# Fitting an antibody Fv to a Crenobacter heavy-metal-associated domain

How does an antibody grip a surface where charged side chains sit next to bare backbone? That was the problem posed by this heavy-metal-associated domain-containing protein from Crenobacter. Its site combined an acidic helix, a loop containing glycine and phenylalanine, and a second helix bearing an arginine. Carboxylates and backbone are both costly to bury without polar partners.

Target sequence: MQKMILQVAGMSCGGCAAGVTRAVEALDGVHKVTVDLASGRVEVEYDGALPERELVAEAISDAGFEVVG

Starting Fv: VH: EVQLVESGGGLVQPGGSLRLSCAASGFDIDIGFMHWVRQAPGKGLEWVASIFTILDATYYADSVKGRFTISADTSKNTAYLQMNSLRAEDTAVYYCARLGRRLSNYWGQGTLVTVSS VL: DIQMTQSPSSLSASVGDRVTITCRASQRLGPGSKLAWYQQKPGKAPKLLIYSASRLQSGVPSRFSGSRSGTDFTLTISSLQPEDFATYYCQQYSNSSPVTFGQGTKVEIK

Structure prediction before any mutation:
Amino acid sequence: MQKMILQVAGMSCGGCAAGVTRAVEALDGVHKVTVDLASGRVEVEYDGALPERELVAEAISDAGFEVVG
Amino acid sequence: EVQLVESGGGLVQPGGSLRLSCAASGFDIDIGFMHWVRQAPGKGLEWVASIFTILDATYYADSVKGRFTISADTSKNTAYLQMNSLRAEDTAVYYCARLGRRLSNYWGQGTLVTVSS
Amino acid sequence: DIQMTQSPSSLSASVGDRVTITCRASQRLGPGSKLAWYQQKPGKAPKLLIYSASRLQSGVPSRFSGSRSGTDFTLTISSLQPEDFATYYCQQYSNSSPVTFGQGTKVEIK
């Protein structure tokens, strides 16, 4: 399992975390998404090859949140 | 297969009201933004309203503030635009849209609203 | 609000010509060059061509390209084809909302 970490702003509630999780889980190869609301940390685990970081960031942005790091 | 289908357009007198619907299929509207964008005959695209469904946050162009209300019913996967106090300058094709990047950029076919005596 | 000023409002060109359309943002769009270009044909909804200022949408011919210089954004069609006669719009998405569009550029056959 490989992991990708993104820093996301604008997540203020559990529904926000669920929305980010669903948006990222819709991407091919994503195994698990873990969101820490307090820190804004989003951890993406996936099987096999690492997806483009930009693709994950786009999915999060399209869900209405901002990737800051 | 993703679809956005607008309905509820028609002919209405100035001062009247209409409610537009946008039924979505192939994706869930309960994440991200849904938008209404209009286009007057022979004119360019004009953003009208948006809703961020997770927070029930709504946004309006100055030209429609106080007259139009965007809403969503996530159980029906449908967005709405309630248009009150309609004016001749509101005459346009109204599109509902998801304005994401490569993965979620979708437009409906549009519904015509004509405001005329 | 960020205003997008698009130019020219119209142009006439021949098949094979190189066409350039410009949008200027009233302020910087922030990191990520958050600008899209759309093509619209009469009676149809707009179609996304370019996102993130310079990235080509899937299924869009490579003769289309986008670029940024400061607050200026450019759509280029390297060799105009008959199917490219349409109206083109830029759209900024630097804020989650509001979204704003340029005024449009109509590309007509000469």

All structures and binding outcomes here were computed, not measured. HC and LC mark the binder's heavy and light chains, numbered sequentially rather than by an antibody scheme. Each trial made two swaps in the template, meaning the best design so far.

## Trial 1: HC Phe33→Trp + LC Asn95→Phe

HC Phe33, in CDR-H1, rested on target Gly64, while LC Asn95, in CDR-L3, had no steady partner. What these swaps did, basically, was reduce predicted binding. The model could not place the variant reliably, so neither larger side chain could be blamed. The starting design remained the template.

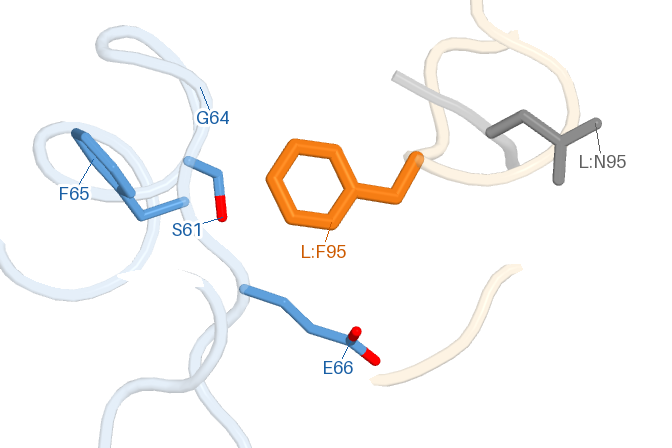
LC Asn95→Phe beside target Ser61, Gly64, Phe65 and Glu66, with the old side chain gray, the new one orange and the target residues blue. Only one of the repeated predictions is pictured each time, with dashes for its possible hydrogen bonds; the text goes by what most predictions agree on, which may be fewer bonds.

## Trial 2: HC Phe33→Trp + LC Tyr51→Ile

The same ring enlargement over target Gly64 came with a swap at framework residue LC Tyr51, which grazed target Glu58. The prediction against the target: unfavorable. No dependable structure emerged to explain why, and both swaps were dropped.

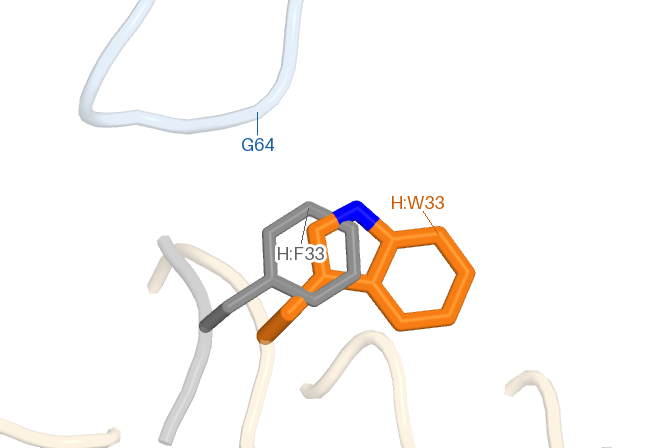
HC Phe33→Trp next to target Gly64.

## Trial 3: HC Ile31→Trp + HC Arg102→Lys

HC Ile31 (CDR-H1) lay against target Gly19 and Arg22, and HC Arg102 (CDR-H3) formed salt bridges with target Glu52 and Glu58. The pair was evaluated for predicted binding, and the call was unfavorable. Its placement was uncertain. Tryptophan may have crowded the interface, or lysine may have spanned two carboxylates less well than arginine.

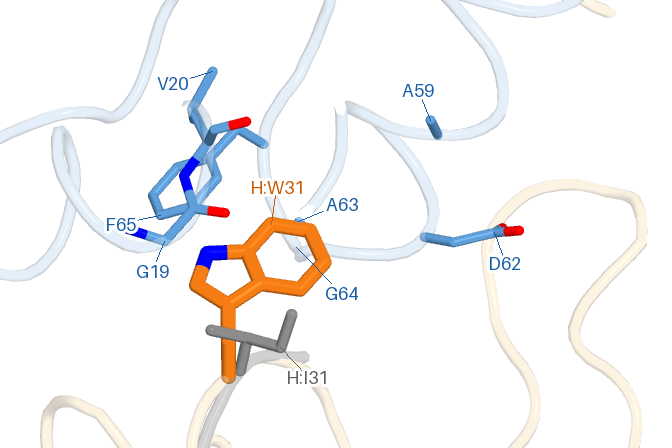
HC Ile31→Trp laid onto the template's pose, near target Gly19, Val20, Ala59 and Asp62 through Phe65.

## Trial 4: HC Gly32→Val + HC Ile54→Gln

HC Gly32 shared a backbone hydrogen bond with target Ala63, and HC Ile54 (CDR-H2) covered target Gly15, Cys16 and Phe65. What the pair did was weaken modelled binding. No trustworthy contacts were available, but a polar amide plausibly suited that nonpolar patch poorly.

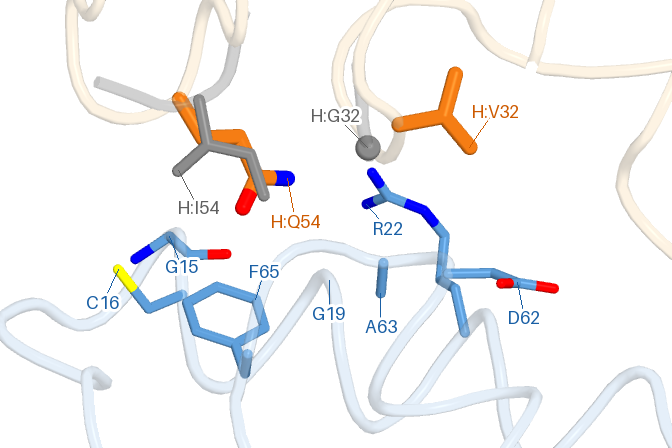
HC Ile54→Gln and HC Gly32→Val laid onto the template's pose, with target residues including Gly15, Cys16, Ala63 and Phe65.

## Trial 5: HC Ile31→Leu + HC Phe33→Tyr

In CDR-H1, HC Ile31 touched target Gly19 and Arg22, and HC Phe33 touched target Gly64. The computed effect on target binding: unfavorable. The swaps only moved a branch point and added a hydroxyl, and without a settled pose the loss went unexplained.

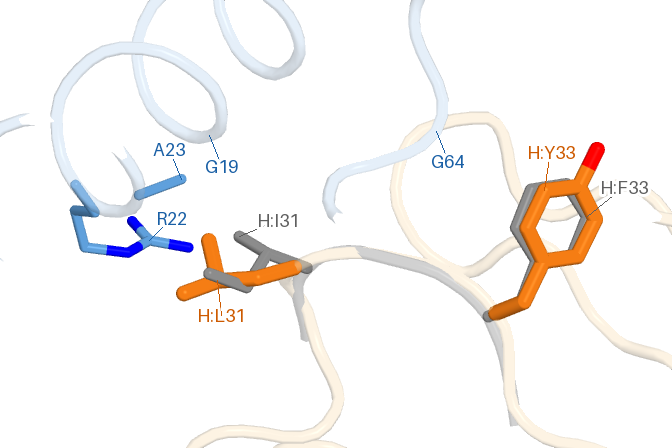
HC Ile31→Leu and HC Phe33→Tyr overlaid on the template's pose, beside target Gly19, Arg22, Ala23 and Gly64.

## Trial 6: HC Gly32→Asn + HC Phe33→Leu

These neighbours held target Ala63 and Gly64, where the acidic helix ran into the loop. Their replacement was assessed, and the predicted effect was unfavorable. The binding geometry was unresolved, leaving lost glycine flexibility or lost ring packing as guesses.

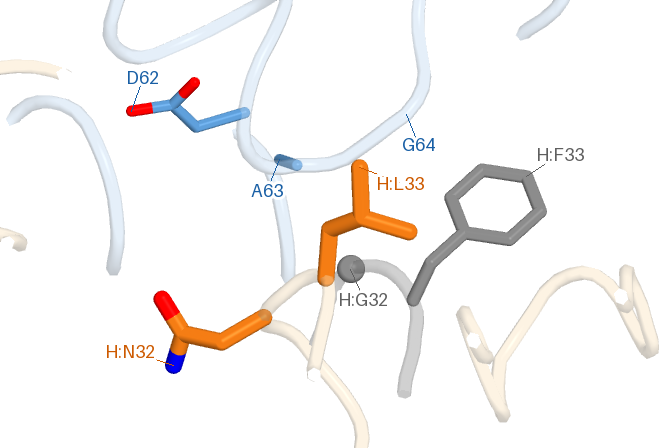
HC Gly32→Asn and HC Phe33→Leu near target Asp62, Ala63 and Gly64.

## Trial 7: HC Phe33→Ile + HC Arg102→Lys

HC Phe33 sat over target Gly64, and HC Arg102 paired with target Glu52 and Glu58. In short, the swaps lowered expected binding. There was no convincing pose. Lysine had now appeared in two losing pairs, hinting that charge alone was not enough there, though it was never tested by itself.

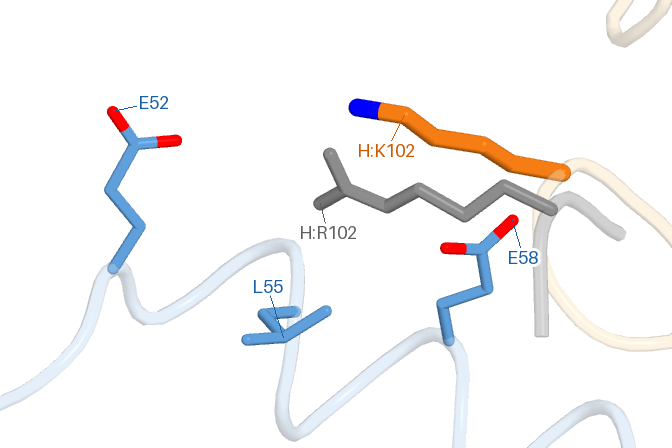
HC Arg102→Lys with target Glu52, Leu55 and Glu58.

## Trial 8: HC Asp30→His + HC Arg98→Ile

HC Asp30 (CDR-H1) made a salt bridge with target Arg22, and HC Arg98 (CDR-H3) brushed target Asp62. The forecast for binding: unfavorable. The model settled on no clear arrangement, but each swap removed a charge complementary to its target neighbour, which was a plausible cost.

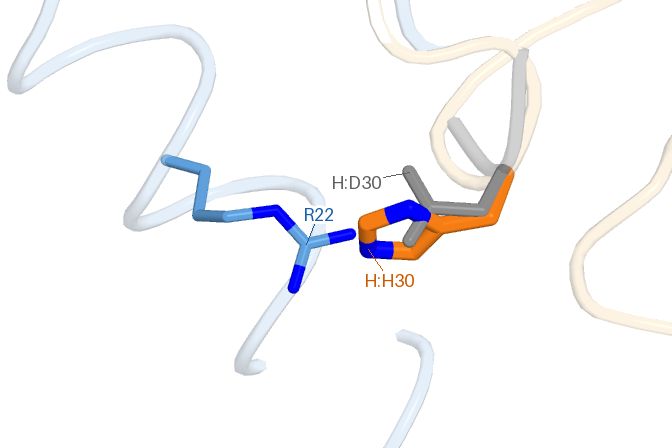
HC Asp30→His laid onto the template's pose, by target Arg22.

## Trial 9: HC Ile54→Ser + HC Leu55→Val

In CDR-H2, HC Ile54 leaned on target Gly15, Cys16 and Phe65, while HC Leu55 skimmed target Ser12, Cys13 and Cys16. Once binding was modelled, the call was unfavorable. Shorter side chains may have given up nonpolar contact, although the structure was too uncertain to show it. The template was still the starting design.

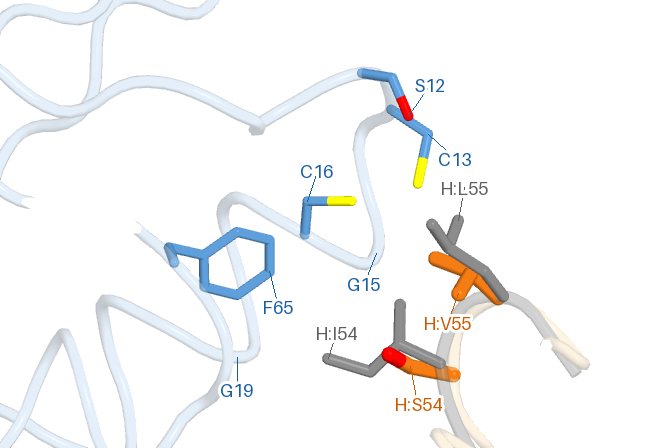
HC Ile54→Ser and HC Leu55→Val overlaid on the template's pose, near target Ser12, Cys13, Gly15, Cys16, Gly19 and Phe65.

## Trial 10: HC Arg101→Ser + LC Pro31→Asp

HC Arg101 (CDR-H3) lay against target Glu58, hydrogen-bonded to target Ser61 and used its backbone to bond with target Asp62. LC Pro31 (CDR-L1) had no lasting contact. What this pair did, basically, was boost predicted binding by a large margin, and it became the template.

HC Ser101 kept the Glu58 contact and the backbone bond, but traded target Ser61 for a second hydrogen bond to Asp62. HC Leu103 also reached target Ala59, while LC Asp31 found no steady partner. A short hydroxyl probably suited the target carboxylate well, though the serine's effect was not isolated.

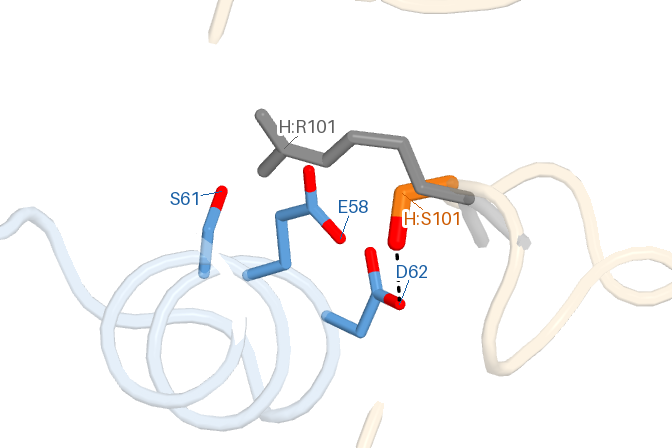
HC Arg101→Ser with target Glu58, Ser61 and Asp62.

## Trial 11: HC Phe33→Trp + HC Phe52→Asn

Both rings touched target Gly64, and HC Phe52 (CDR-H2) also met target Phe65. The prediction against the target: favorable. Both swaps joined the template.

HC Asn52 hydrogen-bonded to the backbone of target Ala63, while HC Trp33 only skimmed target Asp62 through Gly64. HC Asp30 added packing and a backbone hydrogen bond with target Arg22, and HC Ile31 shifted from target Ala63 to Ala23. Some packing on target Cys16 and Glu58 was lost. The smaller amide may have satisfied exposed backbone while making room for tryptophan, which had fared worse alongside HC Phe52 in the earlier template.

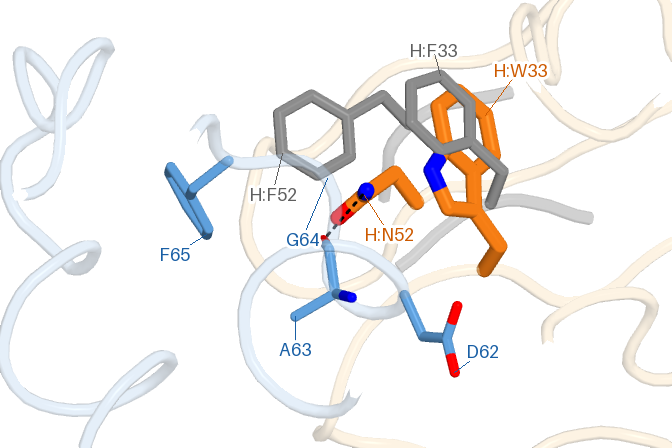
HC Phe52→Asn and HC Phe33→Trp around target Asp62, Ala63, Gly64 and Phe65.

## Trial 12: LC Asp31→Pro + LC Asn95→Phe

Neither old residue touched the target consistently, and the first swap restored the original proline. The pair was evaluated for predicted binding, and the call was favorable, so both were carried forward.

LC Pro31 still lacked a steady contact, but LC Phe95 spread across target Ser61, Gly64, Phe65 and Glu66. HC Arg98 gained a hydrogen bond to the backbone of target Asp62. The new ring packing was the likelier cause, since glycine leaves room for a flat side chain. The same swap had belonged to a losing pair in trial 1, so context apparently mattered.

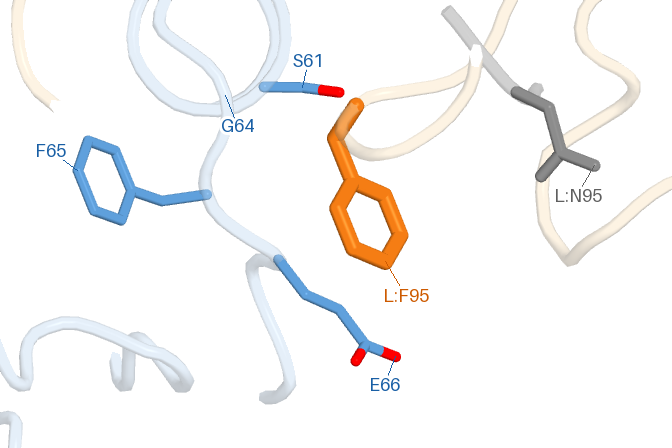
LC Asn95→Phe with target Ser61, Gly64, Phe65 and Glu66, the old binder laid onto the new pose.

## Trial 13: HC Gly100→Leu + LC Tyr93→His

HC Gly100 (CDR-H3) and LC Tyr93 (CDR-L3) each lightly touched target Asp62. What the swaps did was cut predicted binding sharply, and the template stood.

HC Leu100 pressed on Asp62, and LC His93 had no stable contact. Despite extra packing elsewhere, HC Arg98 and the HC Ser101 backbone both lost their hydrogen bonds to that target aspartate. Nonpolar bulk may have displaced its polar partners, although losing the tyrosine could also have mattered.

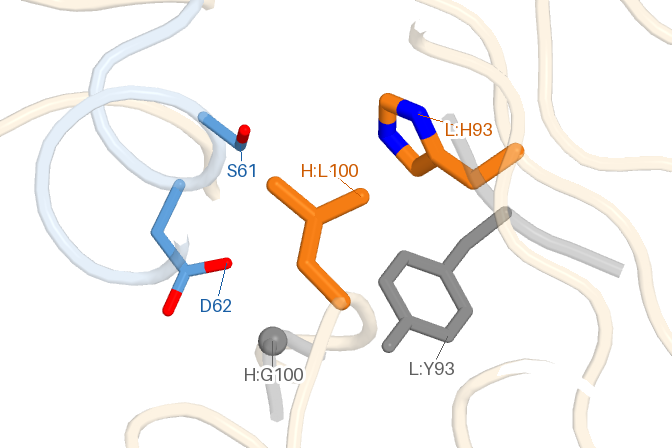
HC Gly100→Leu and LC Tyr93→His near target Ser61 and Asp62.

## Trial 14: HC Gly32→Val + LC Ser96→Arg

By now HC Gly32 only grazed target Ala63, and LC Ser96 (CDR-L3) had no regular partner. The computed effect on target binding: essentially none. The template was kept.

HC Val32 rested on target Asp62, while LC Arg96 engaged nothing steadily. The same two hydrogen bonds disappeared as in trial 13, but here HC Trp33 gained a backbone-to-backbone bond with Asp62. That bond, with added packing on target Glu58, may have offset the loss.

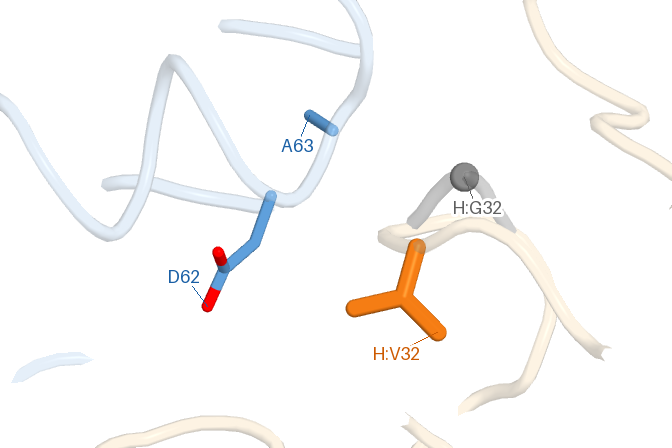
HC Gly32→Val beside target Asp62 and Ala63.

## Trial 15: HC Ile54→Leu + LC Tyr51→Phe

HC Ile54 now sat on target Gly19 and Phe65, and LC Tyr51 brushed target Glu58. On evaluation, the predicted effect was unfavorable, and neither swap was kept.

HC Leu54 met target Cys13, Gly15 and Phe65, and LC Phe51 lay against Glu58. HC Asp28 gained a salt bridge with target Arg22, but HC Asp30 lost its packing and backbone bond there, and HC Arg98 lost its bond to target Asp62. The altered shapes may have nudged the binder away from these polar contacts.

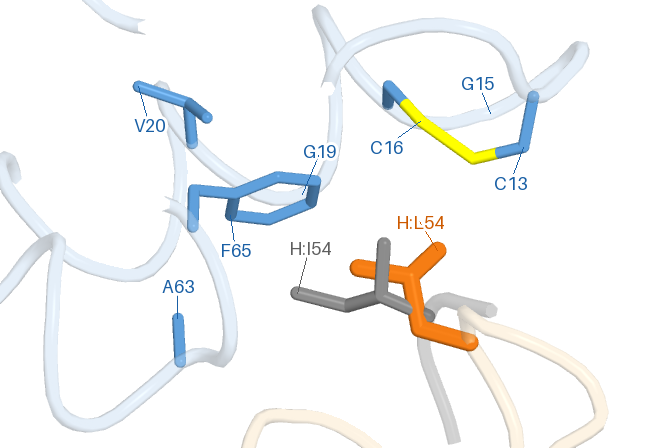
HC Ile54→Leu among target residues including Cys13, Gly15, Gly19 and Phe65.

## Trial 16: HC Arg98→Tyr + LC Phe95→Tyr

HC Arg98 bonded to the backbone of target Asp62, and LC Phe95 covered target Ser61 and Gly64 through Glu66. Basically, the two tyrosines reduced expected binding greatly, and both were discarded. No reliable complex was obtained. Losing the arginine or forcing a hydroxyl into a snug contact could each have been responsible.

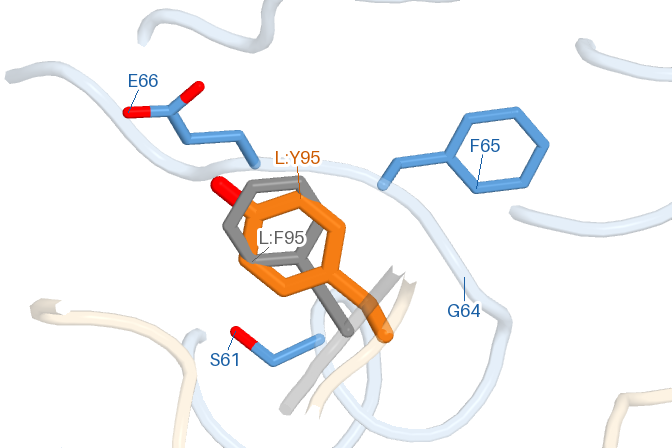
LC Phe95→Tyr with target Ser61, Gly64, Phe65 and Glu66.

## Trial 17: HC Trp33→Tyr + LC Tyr51→Trp

HC Trp33 made glancing contact with target Asp62 through Gly64, as LC Tyr51 did with target Glu58. The prediction for this pair: unfavorable, leaving the template unchanged. HC Tyr33 settled on Gly64 and LC Trp51 on Glu58, so the contacts looked firmer and did not explain the decline.

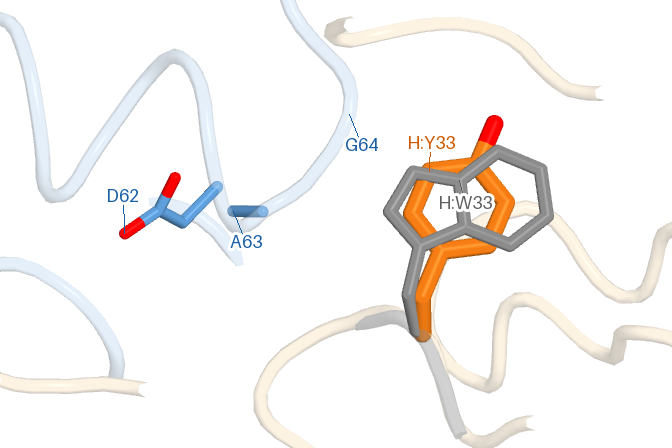
HC Trp33→Tyr near target Asp62, Ala63 and Gly64.

## The resulting design

The best design came from trial 12 and carried HC Phe33→Trp + HC Phe52→Asn + HC Arg101→Ser + LC Asn95→Phe. Its predicted binding was far better than the starting design's, and its interface was modelled with confidence.

Final Fv: VH: EVQLVESGGGLVQPGGSLRLSCAASGFDIDIGWMHWVRQAPGKGLEWVASINTILDATYYADSVKGRFTISADTSKNTAYLQMNSLRAEDTAVYYCARLGSRLSNYWGQGTLVTVSS VL: DIQMTQSPSSLSASVGDRVTITCRASQRLGPGSKLAWYQQKPGKAPKLLIYSASRLQSGVPSRFSGSRSGTDFTLTISSLQPEDFATYYCQQYSFSSPVTFGQGTKVEIK

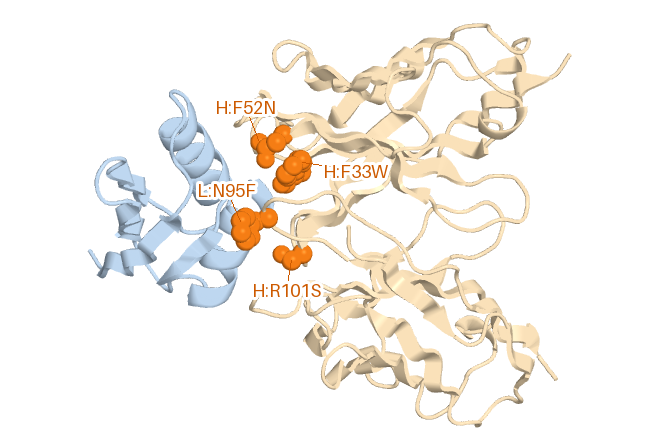
The whole final complex, with the target pale blue, the binder pale orange and the side chains that differ from the start as orange spheres.

## What this target wanted

Because swaps came in pairs, preferences at single positions remained inferences. The predictions favored polar partners around target Asp62: a small hydroxyl at HC Ser101 for its side chain, and HC Arg98 for its backbone. Next door, the amide of HC Asn52 served the backbone of target Ala63, in company with HC Trp33.

The favored design also matched charges, pairing HC Asp30 with target Arg22, HC Arg102 with target Glu52 and Glu58, and LC Arg55 with target Glu54. Nonpolar cover came from LC Phe95 over the target's Gly64 loop, HC Ile54 and HC Leu55 on target Phe65, HC Ile31 on target Arg22 and Ala23, and HC Leu103 on target Leu55.

The predictions disfavored pairs that removed complementary charges, added bulk at HC Gly100, or replaced HC Ile31, HC Ile54, HC Arg102 or LC Tyr51, even conservatively. They gave no reason to trade the hydrogen bonds around target Asp62 for extra packing.